# Editing a minibinder against an archaeal PadR regulator

The target is a PadR family transcriptional regulator from a Candidatus Bathyarchaeota archaeon.

Target sequence: MAGRKSCAVRLSVFKGKEAKRNRMVFQVLAEKSPQTAWKMFKELKKQKGLTKLDYGVLIDRINDLYESDYLMKVGETKTMPGTETGLYQLTPRAELAVILDKTDLDKFVKTADYHRIFMALEAFQNPKQ

Starting binder: QSSMEVFKKAIEMFIKKKNSEGKLSDSVANSFLKKLSKVDPDSDDAGDELMDILMDIRRELNQ

Structure prediction before any mutation:
């Protein structure tokens, strides 16, 4: 049960059996975007605890996150004849989810007023600042 | 006060601030505040509902 954040905003994308995989997809795309599923797969398999990740499992995760508006396709590339593969990046919804997942709201109540949360929301609404 | 109650209150303050700055009309701001008031912070769906409201606000502010 390591890695649960009981003090954070609880989002369905970060609950249950798929939470770790969803976080890892978000992290890989936050570091470098856009990426194909294959390139994401290679990056994820480098991480400790994910060396046995199945490509089909990753594809299912990507498809679920795409259908839930957490990923978007920003292009397609042809890597082989008759095969097209999408280039994926995080949507603004996923970017907000990552911010909320990292936020310790109980700490803000006890050490600061709502100001810090307000400033984070302001930065999110104006991302090119 | 739970983390979700804090988050809900922060969104309320954000809406009111943007309304006072003229970036949300009174009508739009009141619509968001009404949506927000219906979110039960103890619900398993509260986080997702609040995130959806924030996404709607973002769309309004970028028009």
């Amino acid at each position: 049960m390591a890695g649960r954040k009981s003090c954070a905003v609880r989002l369905s994308v970060f609950k249950g059996k798929e939470a770790k995989r969803n976080r890892m997809v978000f992290q890989v795309l936050a570091e470098k975007s856009p990426q194909t599923a294959w390139k994401m797969f290679k990056e994820l398999k480098k991480q400790k605890g994910l060396t046995k990740l199945d490509y089909g499992v990753l594809i299912d995760r990507i498809n679920d996150l795409y259908e839930s508006d957490y990923l978007m396709k920003v292009g397609e590339t042809k890597t082989m004849p008759g095969t097209e593969t999408g280039l994926y990046q995080l949507t603004p919804r996923a970017e907000l989810a990552v911010i909320l997942d990292k936020t310790d709201l109980d700490k803000f109540v006890k050490t600061a007023d709502y100001h810090r949360i307000f400033m984070a929301l302001e930065a999110f609404q104006n991302p090119k600042q | 006060q739970s983390s979700m109650e804090v988050f809900k209150k922060a969104i309320e303050m954000f809406i009111k601030k943007k309304n006072s700055e003229g970036k949300l009309s009174d009508s739009v701001a009141n619509s968001f505040l009404k949506k927000l008031s219906k979110v039960d912070p103890d619900s398993d769906d509260a986080g997702d509902e609040l995130m959806d409201i924030l996404m709607d606000i973002r769309r309004e502010l970028n028009q």

All structures and binding effects described here are predicted by computation, and none has been measured.

## Helix 3 and its companions in helix 1

**Problem.** How would binding shift if the binder took on alanine 10 to valine and methionine 51 to lysine?

Solution. It would likely weaken. In the parent, here the starting binder, Met51 in helix 3 nestles among the target's Leu11, Tyr70, Arg93, Leu96 and Ala97. The mutant docks differently, with Lys51 against target Phe118 and Leu121, forming a salt bridge to Glu122 and a hydrogen bond to Gln125. In helix 1, Val10 keeps alanine's contact with target Ile117 and adds Phe108. A charge may be unwelcome in the largely nonpolar methionine pocket, though the two edits cannot be separated.

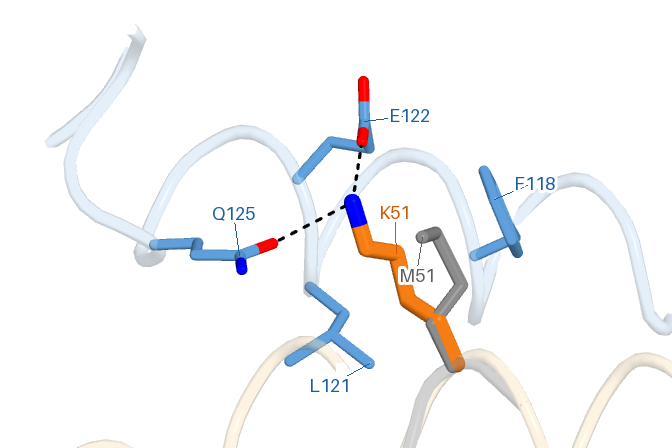
Methionine 51 to lysine, with the old binder laid onto the new pose, shows the old side chain in gray, the new in orange, and target Phe118, Leu121, Glu122 and Gln125 in blue. Dashes in these pictures mark polar contacts in a single prediction; the text goes by what most predictions agree on, which may be fewer bonds.

Problem. Does the binder bind better with methionine 51 to tryptophan?

Solution. No, it is predicted to bind far worse. The mutant cannot be placed reliably on the target, so its contacts are unknown. Tryptophan is hydrophobic, but its rigid double ring may not fit where the slender methionine reaches target Leu96 and Ala97.

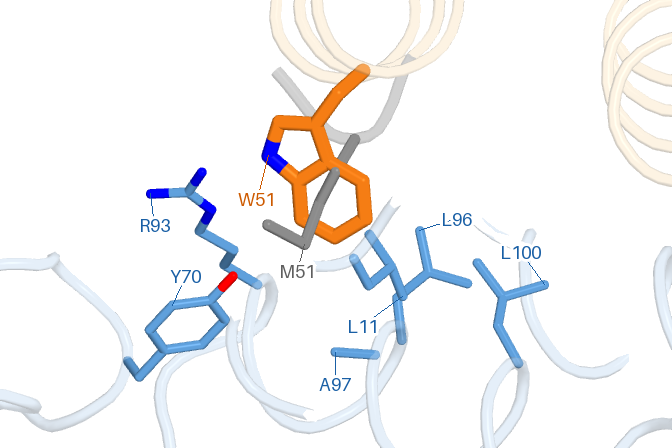
Methionine 51 to tryptophan is shown with target Leu11, Tyr70, Arg93, Leu96, Ala97 and Leu100.

Problem. Do lysine 18 to arginine and aspartate 48 to serine together bring a gain in affinity?

Solution. No, predicted affinity falls sharply. The parent's Lys18, in helix 1, forms a salt bridge with target Glu122, while Asp48, in helix 3, hydrogen-bonds to both the backbone and side chain of target Ser12. The mutant has no dependable docking arrangement. Arginine preserves the charge whereas serine gives up both charge and reach, which makes position 48 the likelier cause, without proving it.

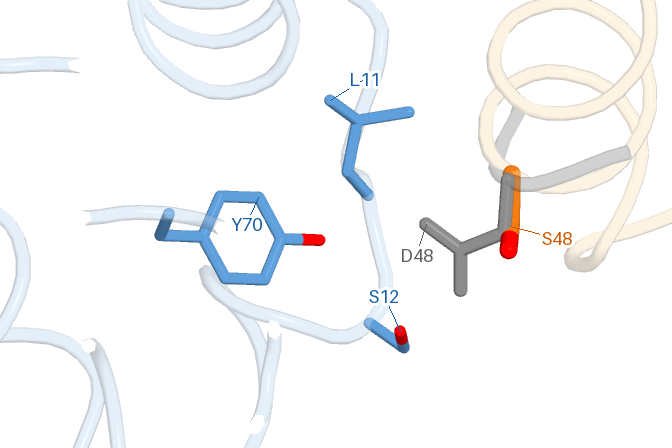
Aspartate 48 to serine is shown with target Leu11, Ser12 and Tyr70.

Problem. Does the methionine 55 to phenylalanine mutant hold the target more tightly?

Solution. Seemingly not; its predicted grip loosens. Met55, a helical turn beyond Met51, lies against the target's Pro92, Arg93, Leu96 and Phe124. With phenylalanine, the binder's placement becomes uncertain. A flat ring perhaps follows this surface less well than a flexible chain does.

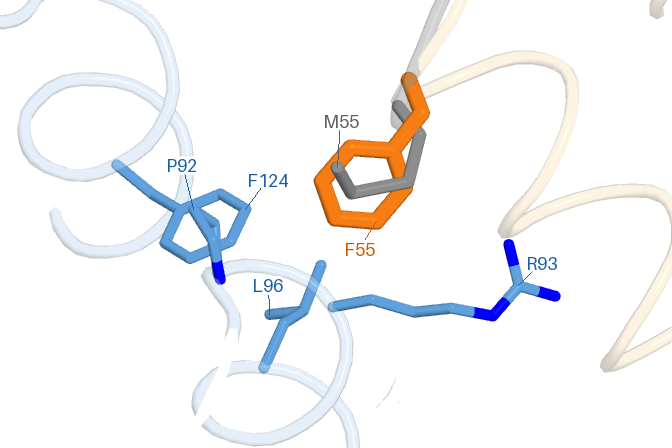
Methionine 55 to phenylalanine is shown with target Pro92, Arg93, Leu96 and Phe124.

## The binding faces of helices 1 and 3

Problem. Are phenylalanine 14 to threonine and leucine 54 to serine tolerated without loss of affinity?

Solution. Yes, and predicted affinity even improves greatly, so this mutant becomes the parent. Phe14 in helix 1 rests on the target's Phe118, Leu121, Glu122 and Gln125, which Thr14 only grazes. In helix 3, Leu54 contacts target Leu96 and Leu121, whereas Ser54 makes a backbone hydrogen bond to target Gln125.

Elsewhere, binder Lys17, Ile57 and Asn62 gain contact with target Glu122, Gln125 and Pro127, respectively. Smaller side chains may let both helices settle more snugly against the target, but neither edit can be credited alone.

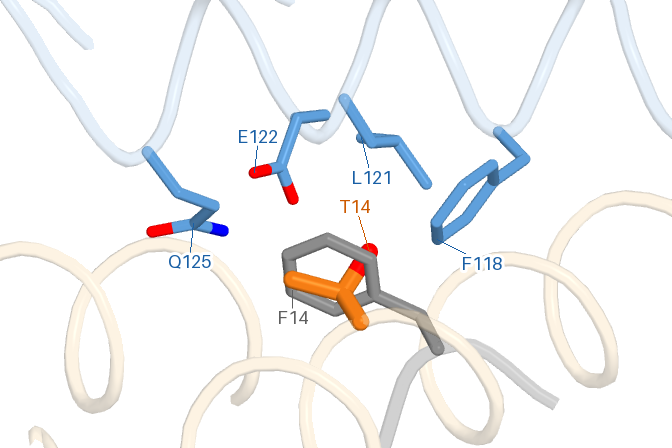
Phenylalanine 14 to threonine is shown with target Phe118, Leu121, Glu122 and Gln125.

Problem. Could you tell me whether the methionine 51 to glutamine mutant binds more tightly or more loosely than the parent?

Solution. Far more loosely, according to the prediction. Gln51 still touches target Leu11 and Arg93 and adds hydrogen bonds to Tyr70 and the Arg93 backbone, but it loses methionine's contacts with Leu96 and Ala97. Binder Met55 also leaves target Leu96, and binder Asn62 leaves target Pro127. Glutamine is about as long as methionine, so its polar tip is the probable liability.

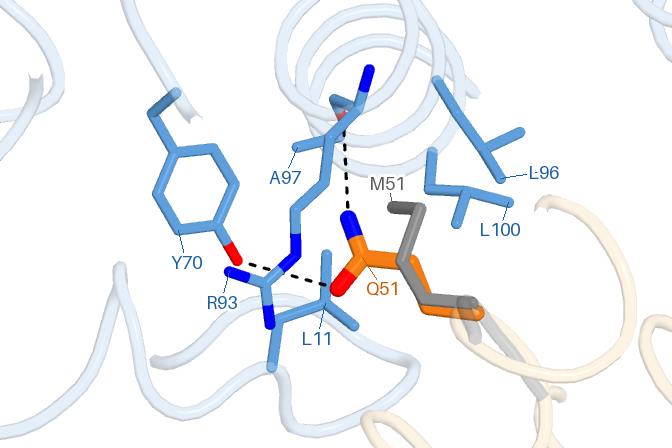
Methionine 51 to glutamine is shown with target Leu11, Tyr70, Arg93, Leu96, Ala97 and Leu100.

Problem. How would binding shift with valine 6 to lysine and methionine 13 to glutamate?

Solution. It is expected to weaken. Both positions lie in helix 1. Val6 contacts target Val109 and Tyr114, and Lys6 keeps only Tyr114. Glu13 retains methionine's contact with target Phe118 and adds Tyr114. Backbone hydrogen bonds from binder Pro41 and Ser43 to target Arg10 disappear, as does one from binder Arg58 to target Gln125. Placing charges against a nonpolar surface is plausibly costly, though each edit's share is unknown.

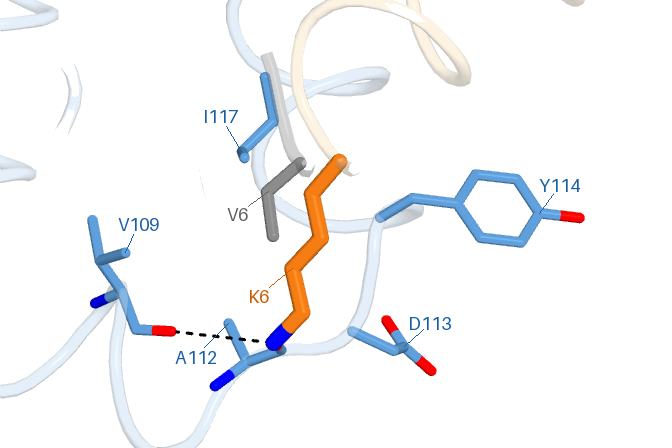
Valine 6 to lysine is shown with target Val109, Ala112, Asp113, Tyr114 and Ile117.

Problem. Does the binder bind better with methionine 51 to glutamate?

Solution. No, predicted binding is far worse. Glu51 touches target Leu11, forms a salt bridge with Arg93 and hydrogen-bonds to Tyr70, yet abandons Leu96 and Ala97, as glutamine does. Binder Thr14 gains target Phe118, but the backbone hydrogen bonds of binder Pro41, Ser43 and Ser54 vanish. Even a complementary charge apparently cannot replace the nonpolar fit in this pocket.

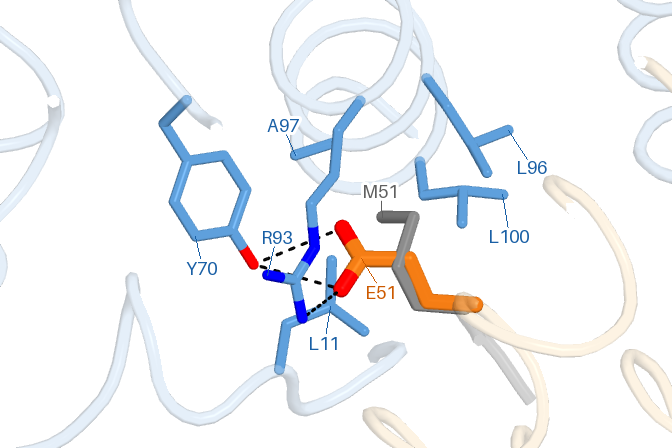
Methionine 51 to glutamate is shown with target Leu11, Tyr70, Arg93, Leu96, Ala97 and Leu100.

Problem. Is alanine 10 to leucine a gain-of-affinity edit?

Solution. Yes, predicted affinity improves, and this mutant becomes the parent. Ala10 reaches only target Ile117, while Leu10 spreads across Tyr114, Ile117, Phe118 and Leu121. It probably fills a hydrophobic space that alanine leaves open, and leucine is well suited to a helix.

Binder Val6 also gains target Leu105, Lys18 gains contact with target Glu122, and Asn62 hydrogen-bonds to the target's Gln125 backbone. In exchange, binder Ser54 and Ile57 let go of target Gln125, and Arg58 of target Phe124.

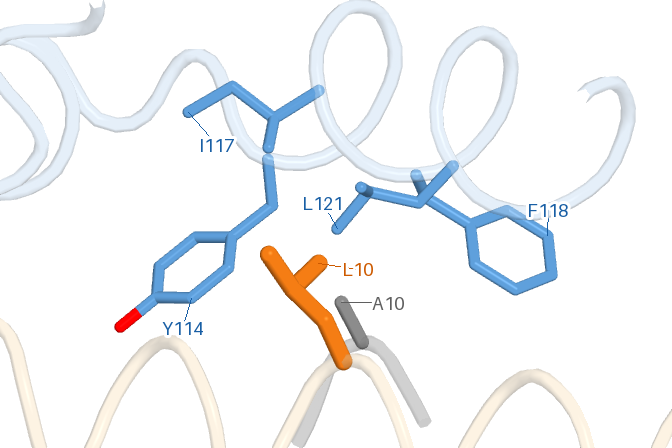
Alanine 10 to leucine is shown with target Tyr114, Ile117, Phe118 and Leu121.

## The acidic residues around the start of helix 3

Problem. Does the mutant with aspartate 48 to leucine and aspartate 52 to glutamate hold the target more tightly?

Solution. Seemingly not; its predicted grip is far looser. In the parent, Asp48 hydrogen-bonds to target Ser12 and Asp52 forms a salt bridge with target Arg93. No trustworthy arrangement emerges for the mutant. Leucine's side chain cannot make hydrogen bonds, and glutamate carries its charge farther out, so either edit could be responsible.

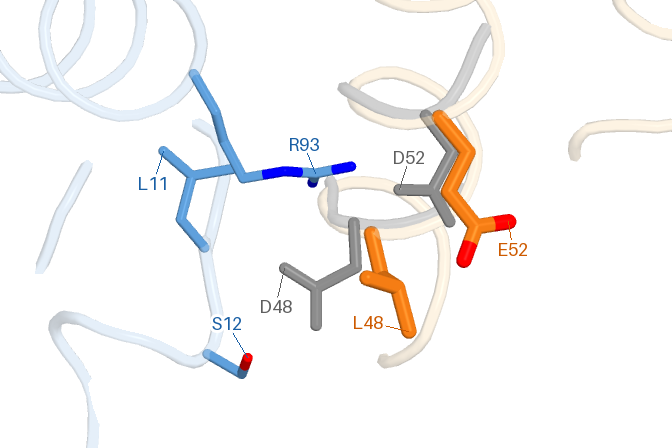
Aspartate 48 to leucine and aspartate 52 to glutamate are shown with target Leu11, Ser12 and Arg93, the mutant laid onto the earlier design's pose.

Problem. Is aspartate 42 to tyrosine tolerated without loss of affinity?

Solution. Yes, predicted affinity is about unchanged, and the edit is not carried forward. Asp42, in the loop before helix 3, only brushes target Arg10, and Tyr42 finds no lasting partner. Binder Ser3 loses contact with target Leu105 at no evident cost. Position 42 seems too peripheral to contribute much.

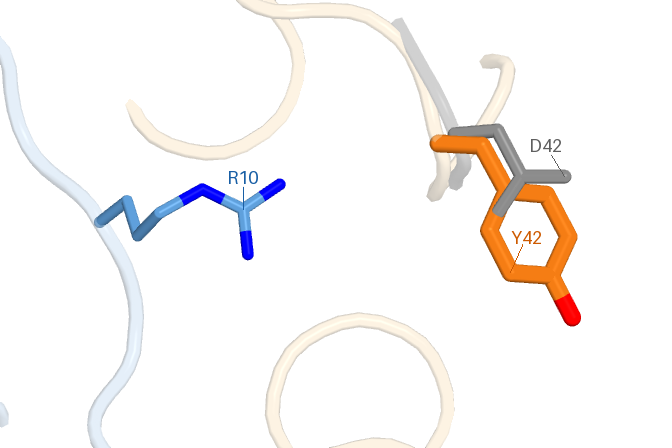
Aspartate 42 to tyrosine is shown with target Arg10.

Problem. Would you say the aspartate 48 to glutamate mutant binds more tightly or more loosely than the parent?

Solution. Much more loosely, the prediction says. Glu48 preserves the hydrogen bonds to target Ser12 and adds contact with Leu11. Binder Ile57 and Arg58 regain target Gln125 and Phe124, while binder Val6 and Lys18 lose their close contacts with target Leu105 and Glu122. These exchanges do not readily explain so large a drop. Perhaps the longer side chain can keep its hydrogen bonds only by shifting the binder.

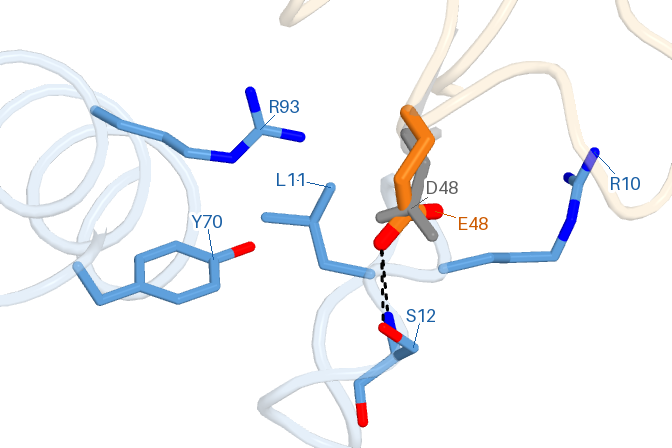
Aspartate 48 to glutamate is shown with target Arg10, Leu11, Ser12, Tyr70 and Arg93.

## Helix 1 and the target's aromatic surface

Problem. How would binding shift with valine 6 to phenylalanine?

Solution. It is predicted to weaken. Phe6 keeps valine's contacts with target Leu105, Val109 and Tyr114 and adds Ile117, but the distant hydrogen bond from binder Asn62 to target Gln125 is lost. The local contacts offer no clear explanation, although the ring may crowd a site that valine already fills.

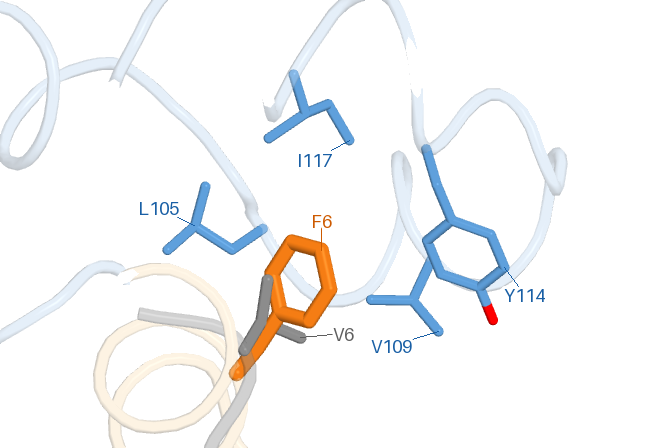
Valine 6 to phenylalanine is shown with target Leu105, Val109, Tyr114 and Ile117.

Problem. Does the binder bind better with leucine 10 to proline?

Solution. No, it is computed to bind far worse. Pro10 retains target Tyr114, Ile117 and Phe118 but trades Leu121 for Phe108. The start of helix 1 rearranges its contacts: binder Val6 gains target Phe108 and Phe7 gains target Thr103 and Ile117, while Ser3 loses target Ala8 and Asp106, and Met4 loses target Arg10. Proline lacks the backbone hydrogen that a helix needs and probably distorts this one.

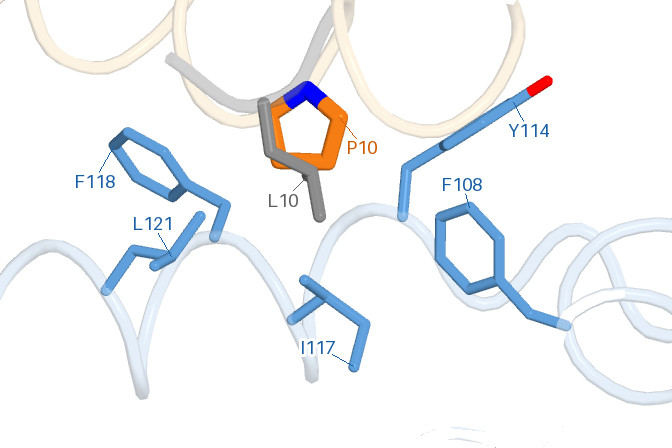
Leucine 10 to proline is shown with target Phe108, Tyr114, Ile117, Phe118 and Leu121.

Problem. Do methionine 13 to glutamine and arginine 58 to glutamine together raise affinity?

Solution. No, they reduce predicted affinity. Met13 leans on target Phe118, whereas Gln13 has no persistent contact, and binder Leu10 loses Phe118 too. In helix 3, Gln58 keeps arginine's contacts with target Pro92 and Pro127 but drops Gln125, to which binder Asn62 also stops hydrogen-bonding. Poorer coverage of either Phe118 or Gln125 could account for the decline.

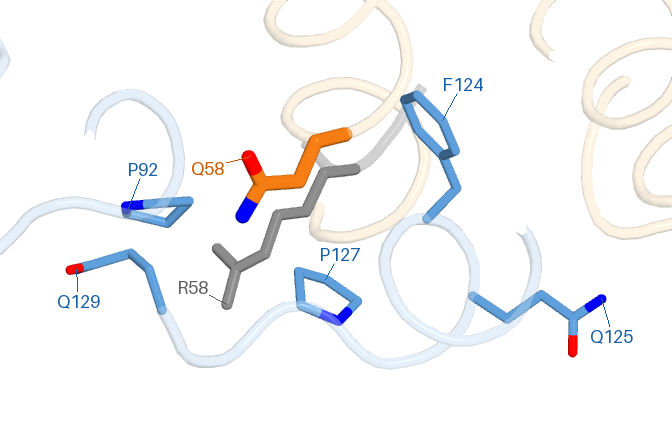
Arginine 58 to glutamine is shown with target Pro92, Phe124, Gln125, Pro127 and Gln129.

Problem. Does the methionine 13 to tyrosine mutant hold the target more tightly?

Solution. Seemingly not; its predicted grip stays similar, and the parent is kept. Tyr13 takes over methionine's contact with target Phe118, suggesting that a ring serves about as well here as a nonpolar chain. Binder Lys17 loses close contact with target Glu122, and Asn62 its hydrogen bond to target Gln125, so that bond alone is unlikely to decide an outcome.

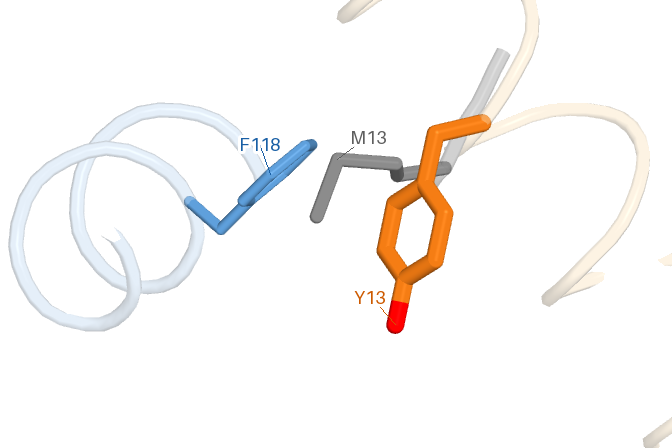
Methionine 13 to tyrosine is shown with target Phe118.

## Along the length of helix 3

Problem. Is leucine 61 to asparagine tolerated without loss of affinity?

Solution. No, some predicted affinity is lost. Leu61, near the binder's C-terminus, lies against target Gln125 and Asn126, and Asn61 hydrogen-bonds to them instead. Binder Ser54 regains its backbone bond to target Gln125, but Asn62 loses its bond there and Lys18 loses its salt bridge to target Glu122. Hydrogen bonds at this edge likely compete with water and may be worth less than leucine's nonpolar cover.

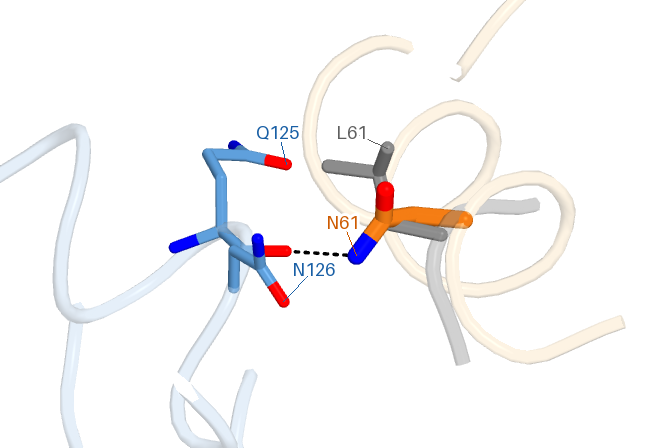
Leucine 61 to asparagine is shown with target Gln125 and Asn126.

Problem. Can you tell me whether the mutant with methionine 4 to isoleucine and aspartate 48 to asparagine binds more tightly or more loosely than the parent?

Solution. More loosely, by prediction. Ile4, in helix 1, keeps methionine's contacts with target Val9 and Arg10, and Asn48 keeps the hydrogen bonds to target Ser12. Binder Ser54 and Ile57 even regain target Gln125, and Arg58 regains target Phe124. The contacts therefore do not explain the result. A neutral amide may accept hydrogen bonds less strongly than aspartate, but isoleucine could also be at fault.

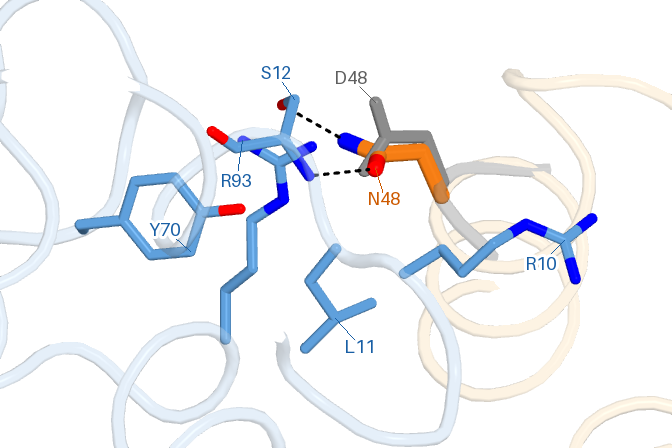
Aspartate 48 to asparagine is shown with target Arg10, Leu11, Ser12, Tyr70 and Arg93.

Problem. How would binding shift with methionine 51 to histidine?

Solution. It is expected to weaken greatly. Met51 fits among target Leu11, Arg93, Leu96 and Ala97, while the histidine mutant's position on the target is unresolved. Histidine is both polar and rigid, combining the features that appear to disfavor glutamine and tryptophan here.

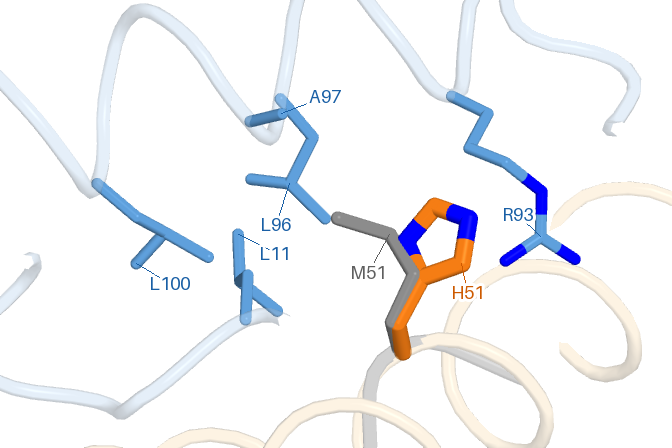
Methionine 51 to histidine is shown with target Leu11, Arg93, Leu96, Ala97 and Leu100, the mutant laid onto the earlier design's pose.

## What this target wants from a binder

The best design carries phenylalanine 14 to threonine, leucine 54 to serine and alanine 10 to leucine. Its interface is modelled with confidence, and it is predicted to bind far better than the starting binder.

Final binder: QSSMEVFKKLIEMTIKKKNSEGKLSDSVANSFLKKLSKVDPDSDDAGDELMDISMDIRRELNQ

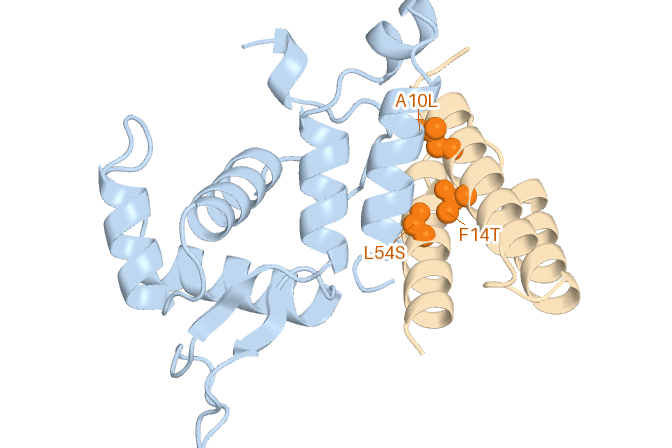
The whole final complex shows the target in pale blue, the binder in pale orange, and the side chains that differ from the start as orange spheres.

On the binder's helix 1, the predictions favor a fitted hydrophobic face: compact Val6 against target Leu105, Val109 and Tyr114, Leu10 across target Tyr114, Ile117, Phe118 and Leu121, and methionine or tyrosine at position 13 beside target Phe118. Binder Phe7, never edited, covers target Val9, Leu100 and Leu105, while Lys17 and Lys18 pair with target Glu122. Small polar residues are favored at binder positions 14 and 54, at least as a pair.

On helix 3, they favor flexible, nonpolar methionines at positions 51 and 55 around target Arg93 and Leu96, a short acidic Asp48 at target Ser12, and nonpolar Leu61 by target Gln125 and Asn126. Binder Asp52, which pairs with target Arg93, and Arg58, which lies by target Pro92, Gln125 and Pro127, also seem worth keeping, though neither is tested alone.

The predictions argue against polar or bulky replacements for binder Met51, phenylalanine at positions 6 or 55, a longer acid at 48 and proline at 10. Extra hydrogen bonds or salt bridges are not favored where they cost a good nonpolar fit.